# Changing a nanobody against flagellar FliJ

The target is the flagellar FliJ protein from Rhodobacterales.

Target sequence: MSGRHADLARLTGMVYRLRQSEMQALRAEEQKLRAALAEMDESRRASARTNHDRPERRASGADVAWQAWLDARQRTLNMELARLLARKEPVEHRLRQAFGRDRAARELEKRAGKTARARHSGQEWQ

Starting nanobody, numbered sequentially along the chain: QVQLVESGGGLVQAGGSLRLSCAASGRTFSLPIVGWFRQAPGKEREIVGAILLPSGDTYYADSVRGRVTISRDYAQNTVYLQMNSLKPEDTAVYYCAADPEVGLSFLDSPDGADYWGQGTQVTVSS

A model of the two together, with the target as the first chain:
């Protein structure tokens, strides 16, 4: 009987750690996408400063092609980020569930241990 | 509808080995955990071990630790229980079960998991 609560706590702990690892992987992927988007924003600002200081570059059409490339890449990254954020919600839900179940299983294990010690002490005092 | 079918049971002498299989049919192993359980005559069903399918992490009950290994074959949609150094006290009906979430129902009730197999008899002669 007491072994069942320990088994439960070990299993819920395993699932909780799995859900934590899954969320950590999604957060790392999100960080990469946001960093790439931030690099795109910096490149756009740097290009704007260069074009402001060198009007002849604007007239050549190279700026237009580079801006189109940036726009297409940014759209791709934003689509990837949106898909990742959609994947995060169910994972976050499962992580909260796994945490709650693990906490409950640990509490049951603690109560079983206290009951076993109380019975042993009670026998000694009878 | 998912059906789980255990196979590989039989009669074996103490010290022998058996490999049990848990094959899933219908919908796939999209479930996060598969557990192996056993029930000896006159005893409550107890966990033998479990495997988390996404990670491959395993858990083994203390009574069988070091003598059993759980593995998976995604191509065959099958989970295995390899049992070595079998003892007469390992005599029981062995069940596999799948649960979409690890919870109290997985360990607390014969009806707790959403999907149970019908069981396979293992008899270990002295």
């Amino acid at each position: 009987m007491s072994g069942r609560h320990a088994d439960l706590a070990r299993l819920t702990g395993m699932v909780y750690r799995l859900r934590q690892s899954e969320m950590q992987a999604l957060r790392a992927e999100e960080q990469k996408l946001r960093a790439a988007l931030a690099e795109m924003d910096e490149s756009r600002r740097a290009s704007a400063r260069t074009n402001h200081d060198r009007p002849e570059r604007r007239a050549s059409g190279a700026d237009v092609a580079w801006q189109a490339w940036l726009d297409a890449r940014q759209r791709t990254l934003n689509m990837e980020l949106a898909r990742l954020l959609a994947r995060k919600e169910p994972v976050e839900h499962r992580l909260r569930q796994a945490f709650g179940r693990d906490r409950a299983a640990r509490e049951l294990e603690k109560r079983a241990g206290k009951t076993a010690r109380a019975r042993h002490s009670g026998q000694e005092w009878q | 509808q998912v059906q789980l079918v255990e196979s590989g049971g039989g009669l074996v002498q103490a010290g022998g080995s058996l490999r049990l299989s848990c094959a899933a049919s219908g919908r796939t192993f999209s479930l996060p955990i598969v557990g192996w359980f056993r029930q000896a005559p006159g005893k409550e069903r107890e966990i033998v071990g479990a495997i988390l399918l996404p990670s491959g992490d395993t858990y083994y009950a203390d009574s069988v630790r070091g003598r059993v290994t759980i593995s998976r074959d995604y191509a065959q949609n099958t989970v295995y229980l390899q049992m070595n150094s079998l003892k007469p006290e390992d005599t029981a009906v062995y069940y596999c079960a799948a649960d979409p979430e690890v919870g109290l129902s997985f360990l607390d009730s014969p009806d707790g998991a959403d999907y149970w197999g019908q069981g396979t008899q293992v008899t270990v002669s002295s």

All structures and binding effects described here are computed predictions, and none has been measured.

## 1. Ser55Trp + Glu101Val

With Ser55Trp + Glu101Val applied, binding to the target is predicted to be reduced. The changes put a large aromatic ring in the nanobody's CDR2 loop and remove a negative charge from CDR3. Neither the starting design nor this variant settles into a reliable position on FliJ, so contacts cannot explain the decline. The starting design is kept.

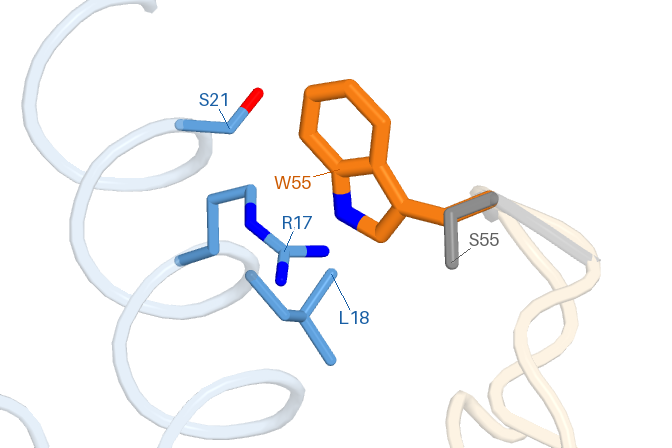
Ser55Trp near FliJ Arg17, Leu18 and Ser21, with the old binder overlaid on the new pose (old side chain gray, new one orange, target residues blue). In every panel, a dashed line is a polar contact in that particular model; only those that persist from model to model count as bonds in the text.

## 2. Val102Leu + Phe106Trp

What happens to predicted binding with Val102Leu + Phe106Trp is that it goes up. Both changes enlarge hydrophobic side chains in CDR3, and a credible complex now emerges. Leu102 rests against FliJ Leu11, Thr12 and Val15, while Trp106 also meets Leu11. The extra reach plausibly helps cover this largely nonpolar helix face, though the credit cannot be divided between the two. Both are carried forward in the best design so far.

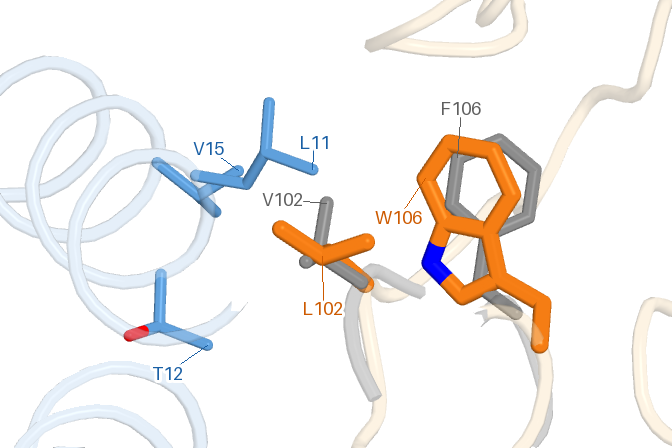
Val102Leu + Phe106Trp with FliJ Leu11, Thr12 and Val15.

## 3. Ala50Gly + Leu102Ile

Under the Ala50Gly + Leu102Ile variant, interaction with the target is expected to be strongly disfavoured. Ala50 in CDR2 only grazed FliJ Leu11, whereas Leu102 covered Leu11, Thr12 and Val15. The variant has no dependable placement. Isoleucine branches closer to the backbone than leucine and may fit this patch poorly, but glycine could also loosen CDR2. Neither is kept.

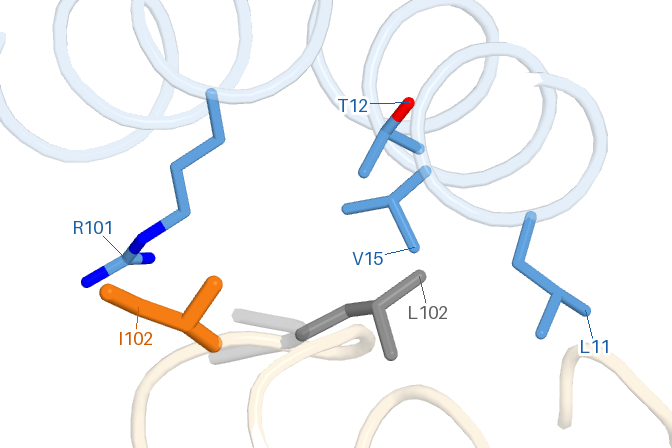
Leu102Ile, overlaid on the earlier pose, with FliJ Leu11, Thr12, Val15 and Arg101.

## 4. Glu101Tyr + Gly103Asp

The predicted effect of Glu101Tyr + Gly103Asp on binding is roughly neutral. In CDR3, the nanobody's Glu101 lay against the target's Arg101 and formed a salt bridge with it; tyrosine makes no lasting contact. Gly103 brushed FliJ Leu8 and Arg101, and aspartate brushes only Arg101. The bridge may be dispensable, or the new negative charge nearby may compensate. The best design so far stays as it is.

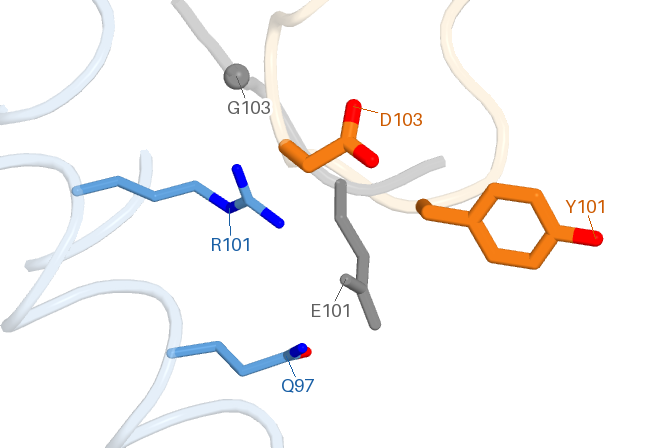
Glu101Tyr + Gly103Asp with FliJ Gln97 and Arg101.

## 5. Ala50Phe + Leu52Met

Modelled binding to the target under Ala50Phe + Leu52Met is impaired. Leu52 in CDR2 sat against FliJ Met14, Val15 and Leu18, and Ala50 lay at the edge of Leu11. Both replacements are hydrophobic, yet the complex becomes uncertain. A phenyl ring may crowd the space that alanine occupied, or flexible methionine may fit less snugly than leucine. Both are dropped.

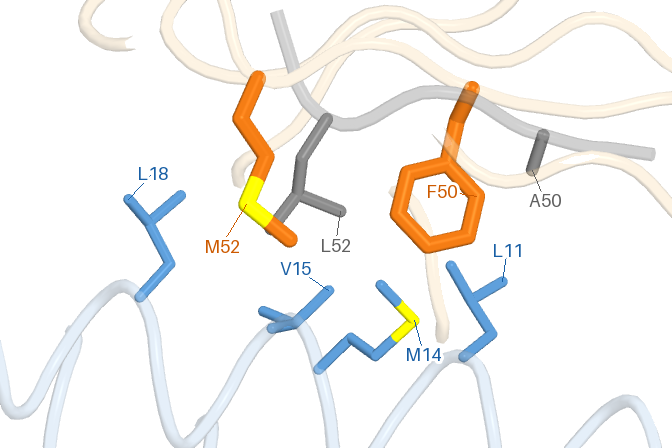
Ala50Phe + Leu52Met with FliJ Leu11, Met14, Val15 and Leu18.

## 6. Ile33Ala + Leu104Gly

With Ile33Ala + Leu104Gly applied, predicted binding is sharply reduced. Ile33 in CDR1 made slight contact with FliJ Leu11, and Leu104 in CDR3 leaned on Leu8. No reliable binding mode survives. Both changes strip away nonpolar surface, and glycine also frees the backbone, so lost packing and a floppier loop are both reasonable explanations. The variant is set aside.

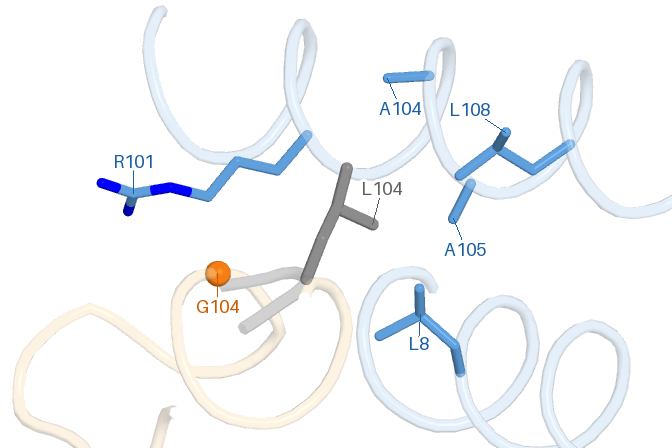
Leu104Gly, overlaid on the earlier pose, with FliJ Leu8, Arg101, Ala104, Ala105 and Leu108.

## 7. Tyr59Trp + Glu101Tyr

With Tyr59Trp + Glu101Tyr, predicted binding goes down steeply. Tyr59 in CDR2 hydrogen-bonded to FliJ Asp7 and lay along Asp7, Arg10, Leu11 and Met14, while the nanobody's Glu101 paired with the target's Arg101. The variant cannot be placed with confidence.

Glu101Tyr was tolerated in variant 4, which casts suspicion on tryptophan, bulkier than tyrosine and lacking its hydroxyl. That earlier variant also carried Asp103, however, so the comparison is imperfect. Neither change is adopted.

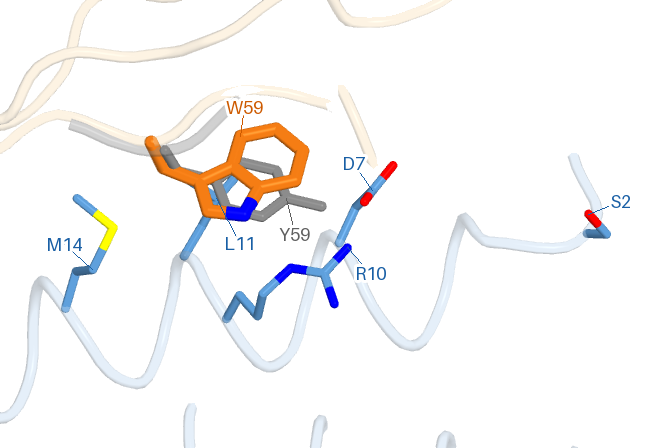
Tyr59Trp with FliJ Ser2, Asp7, Arg10, Leu11 and Met14.

## 8. Leu104Ser + Leu107Val

Under Leu104Ser + Leu107Val, interaction with the target is predicted to be disfavoured. These CDR3 leucines both contacted FliJ Leu8, and Leu107 also reached Leu11. With a small polar serine and a shorter valine, the nanobody has no well-defined position. As in variant 6, shrinking side chains around the target's leucines seems costly, although neither variant tests position 104 alone. The leucines stay.

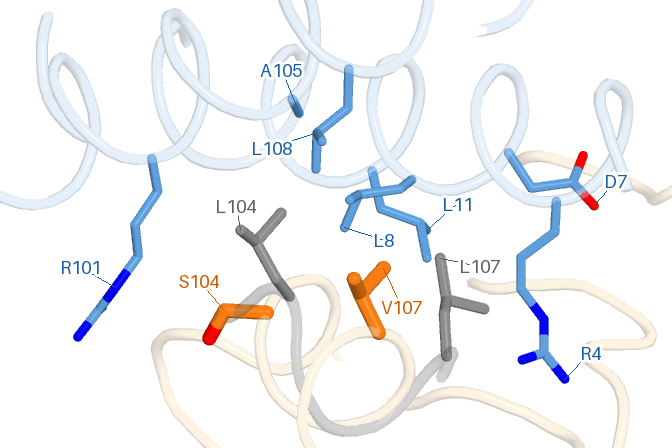
Leu104Ser + Leu107Val with FliJ Arg4, Asp7, Leu8, Leu11 and Arg101.

## 9. Leu52Ala

The effect of Leu52Ala on computed binding is about neutral. Leucine spanned FliJ Met14, Val15 and Leu18, whereas alanine reaches only Met14. Elsewhere, the nanobody's Ile33 gains contact with Met14, and its Glu101 forms a backbone hydrogen bond with FliJ Arg19. Meanwhile its Tyr59 loses Leu11 and Met14, and its Leu104 loses Leu8.

The interface appears to rearrange and absorb the loss, suggesting that leucine's full bulk is not essential here. With no clear gain, Leu52 is retained.

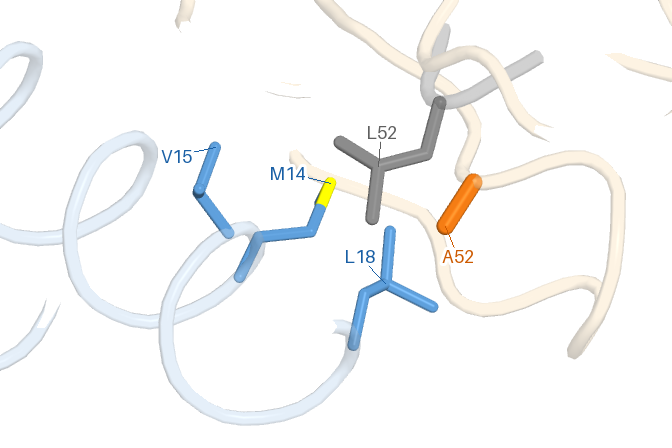
Leu52Ala with FliJ Met14, Val15 and Leu18.

## 10. Gly103Ser + Ser105Thr

Binding to the target under Gly103Ser + Ser105Thr is predicted to improve. Gly103 lightly touched FliJ Leu8 and Arg101, but serine holds no steady contact, and position 105 has none before or after. Direct contacts therefore do not explain the gain. Replacing glycine and adding a branched threonine may restrict CDR3 to a more useful shape. Both changes join the best design so far.

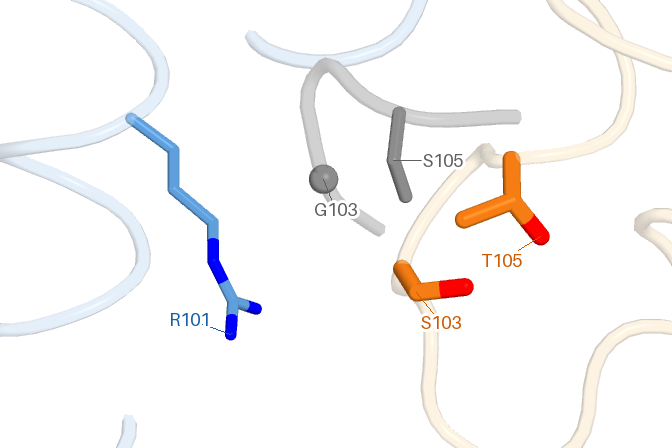
Gly103Ser + Ser105Thr with FliJ Arg101.

## 11. Leu52Glu + Leu102Phe

With Leu52Glu + Leu102Phe applied, binding is expected to be greatly reduced. Leu52 covered FliJ Met14, Val15 and Leu18, and Leu102 at this stage rested on Val15. The variant finds no convincing fit. Glutamate brings a charge to a greasy patch, where shedding its water would be costly, and phenylalanine may be too broad for leucine's place. Either could be responsible, and both are discarded.

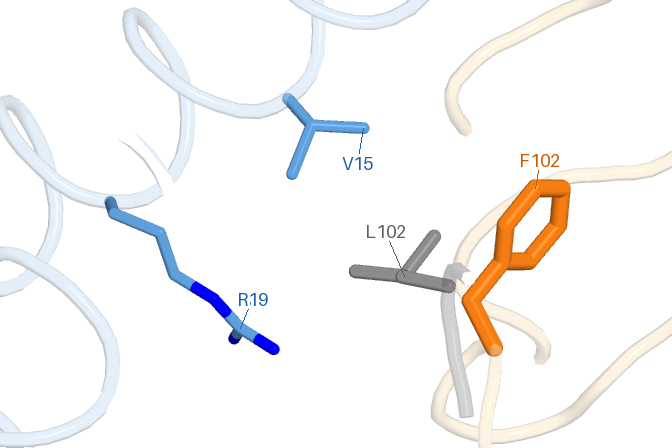
Leu102Phe, overlaid on the earlier pose, with FliJ Val15 and Arg19.

## 12. Asp57Met + Leu107Trp

What happens to modelled binding with Asp57Met + Leu107Trp is that it goes down. In CDR2, Asp57 only skimmed FliJ Met14, and methionine now packs against it. In CDR3, tryptophan keeps leucine's contacts with FliJ Leu8 and Leu11 and adds Arg4 and Asp7.

The contacts do not account for the decline, a reminder that touching more of the target need not mean fitting it better. The best design so far is unchanged.

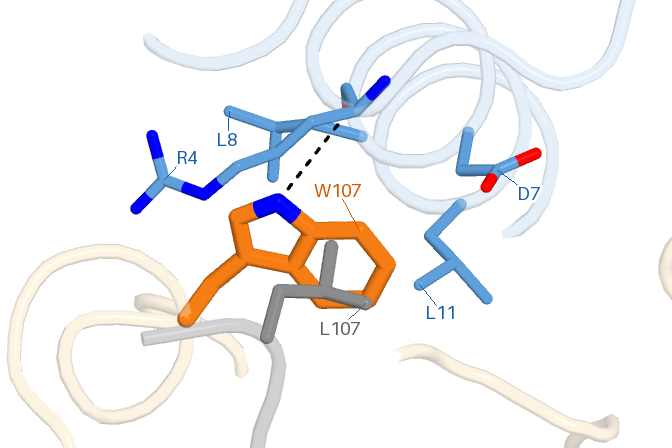
Leu107Trp with FliJ Arg4, Asp7, Leu8 and Leu11.

## 13. Leu52Met + Tyr59Lys

Under Leu52Met + Tyr59Lys, the predicted interaction is heavily disfavoured. Leu52 lay on FliJ Met14, Val15 and Leu18, while Tyr59 hydrogen-bonded to Asp7 and lay against Asp7, Arg10 and Leu11. No trustworthy complex remains. Lysine could in principle pair with Asp7, but it lacks the flat ring and brings a positive charge near Arg10. Methionine also appeared in variant 5 and may share the blame. Neither is carried forward.

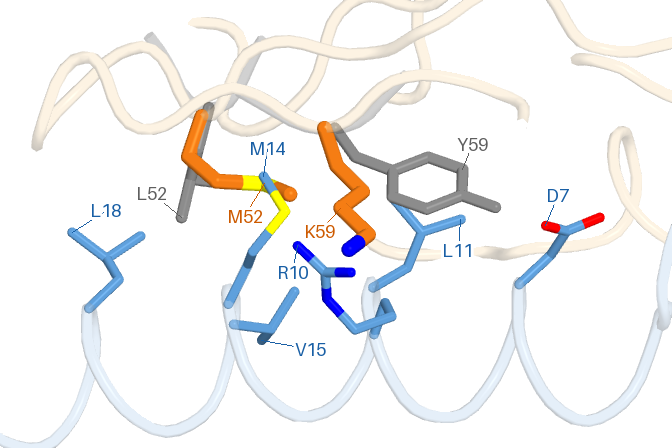
Leu52Met + Tyr59Lys, overlaid on the earlier pose, with FliJ Asp7, Arg10, Leu11, Met14, Val15 and Leu18.

## 14. Leu52Trp + Leu107Pro

The predicted effect of Leu52Trp + Leu107Pro on binding is strongly negative. Leu52 contacted FliJ Met14, Val15 and Leu18, and Leu107 contacted Leu8 and Leu11, so both ends of the hydrophobic stripe are disturbed at once. The nanobody's placement becomes unreliable. Tryptophan may be too large, while proline shortens the side chain's reach and constrains the CDR3 backbone. Both leucines are kept.

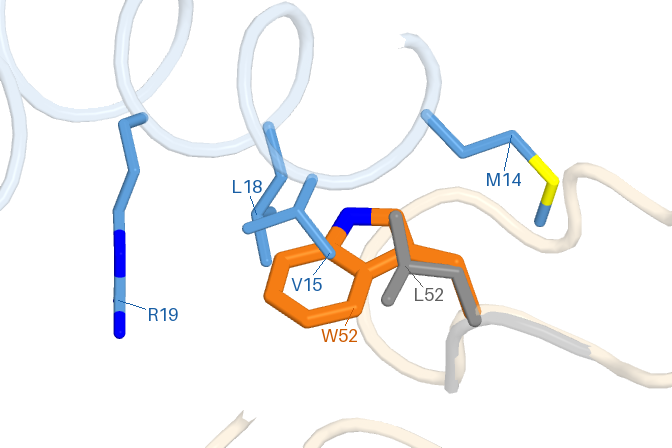
Leu52Trp, overlaid on the earlier pose, with FliJ Met14, Val15, Leu18 and Arg19.

## 15. Pro32Leu

Binding to the target under Pro32Leu is predicted to be greatly improved. Pro32 in CDR1 had no stable contact, whereas leucine reaches FliJ Val15. CDR3 adjusts too: the nanobody's Glu101 regains its salt bridge to the target's Arg101, and Leu102 recovers FliJ Leu11 and Thr12 as Leu104 leaves them.

This change comes alone, so it earns the credit. It probably extends the hydrophobic coverage of the helix, and removing proline may also let the loops settle better. The variant becomes the best design so far.

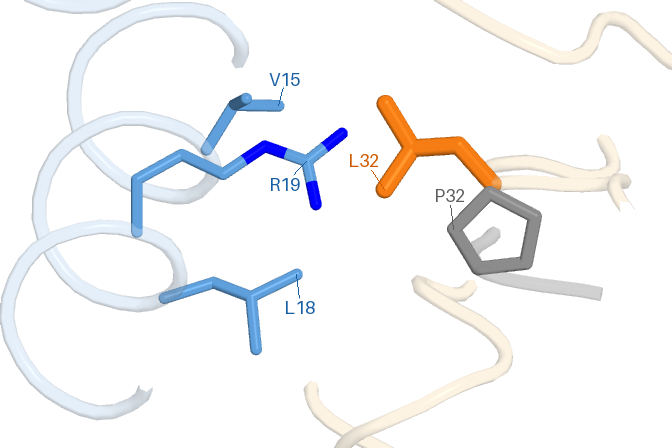
Pro32Leu with FliJ Val15, Leu18 and Arg19.

## 16. Leu52Asp + Pro100Ala

With Leu52Asp + Pro100Ala applied, computed binding is severely reduced. Leu52 sat on FliJ Met14, Val15 and Leu18, while Pro100 in CDR3 had no persistent contact. The variant lacks a dependable binding position. As in variant 11, an acid facing nonpolar residues is a likely cause, though losing proline could also relax CDR3. Neither change is kept.

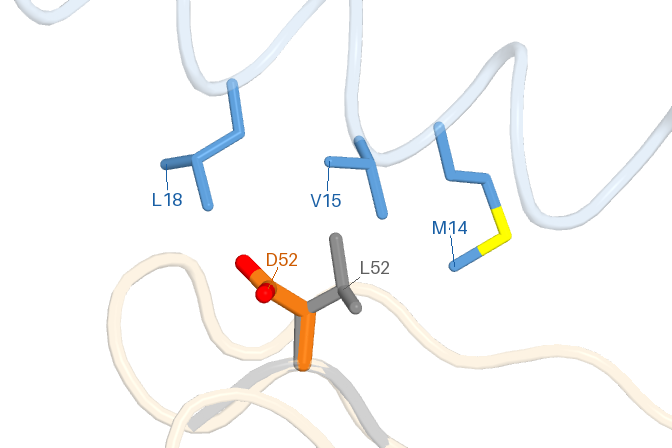
Leu52Asp, overlaid on the earlier pose, with FliJ Met14, Val15 and Leu18.

## What FliJ wants from a binder

The best design overall is variant 15, carrying Pro32Leu + Val102Leu + Gly103Ser + Ser105Thr + Phe106Trp. Its predicted binding is far better than the starting design's, and its interface is modelled with moderate confidence.

Final sequence: QVQLVESGGGLVQAGGSLRLSCAASGRTFSLLIVGWFRQAPGKEREIVGAILLPSGDTYYADSVRGRVTISRDYAQNTVYLQMNSLKPEDTAVYYCAADPELSLTWLDSPDGADYWGQGTQVTVSS

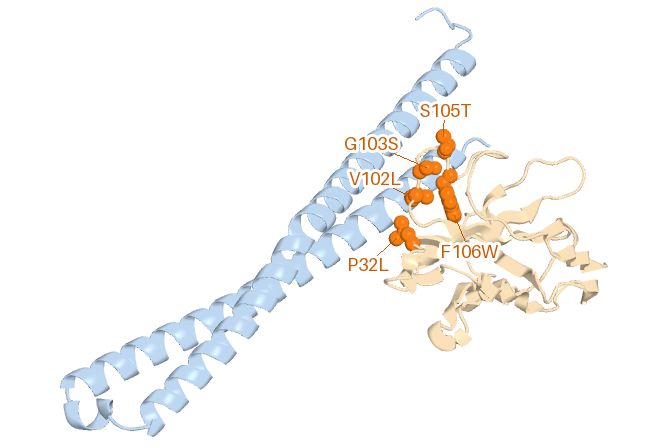
The whole final complex, with FliJ pale blue, the nanobody pale orange and side chains that differ from the start as orange spheres.

The predictions favor hydrophobic coverage of the helix face formed by FliJ Leu8, Leu11, Met14, Val15 and Leu18. The nanobody supplies Leu32 against Val15, Leu102 across Leu11, Thr12 and Val15, Trp106 on Leu11, and Leu107 over Arg4, Asp7, Leu8 and Leu11. Its Leu52 covers Met14, Val15 and Leu18, with Pro54 also on Leu18, although alanine is tolerated at 52. Its Leu104 meets a second helical stretch at the target's Arg101, Ala104 and Ala105.

Around that core, the models favor matched polar groups. The nanobody's Tyr59 combines ring packing with a hydrogen bond to FliJ Asp7. Its framework Glu44 and CDR3 Asp108 form salt bridges with FliJ Arg4, though neither was varied. The target's Arg101 takes a backbone hydrogen bond with Leu102 and a salt bridge from the apparently more replaceable Glu101. Ser103 and Thr105 seem to help indirectly.

The predictions argue against acids at nanobody position 52, replacing Tyr59, shrinking Leu104 or Leu107, and swapping leucine for isoleucine at 102 or for bulky aromatics at 52, 102 or 107. These cautions all come from paired changes, so each is provisional. The clearest single lesson is Pro32Leu: a modest hydrophobic side chain, placed where it can reach the target's nonpolar stripe.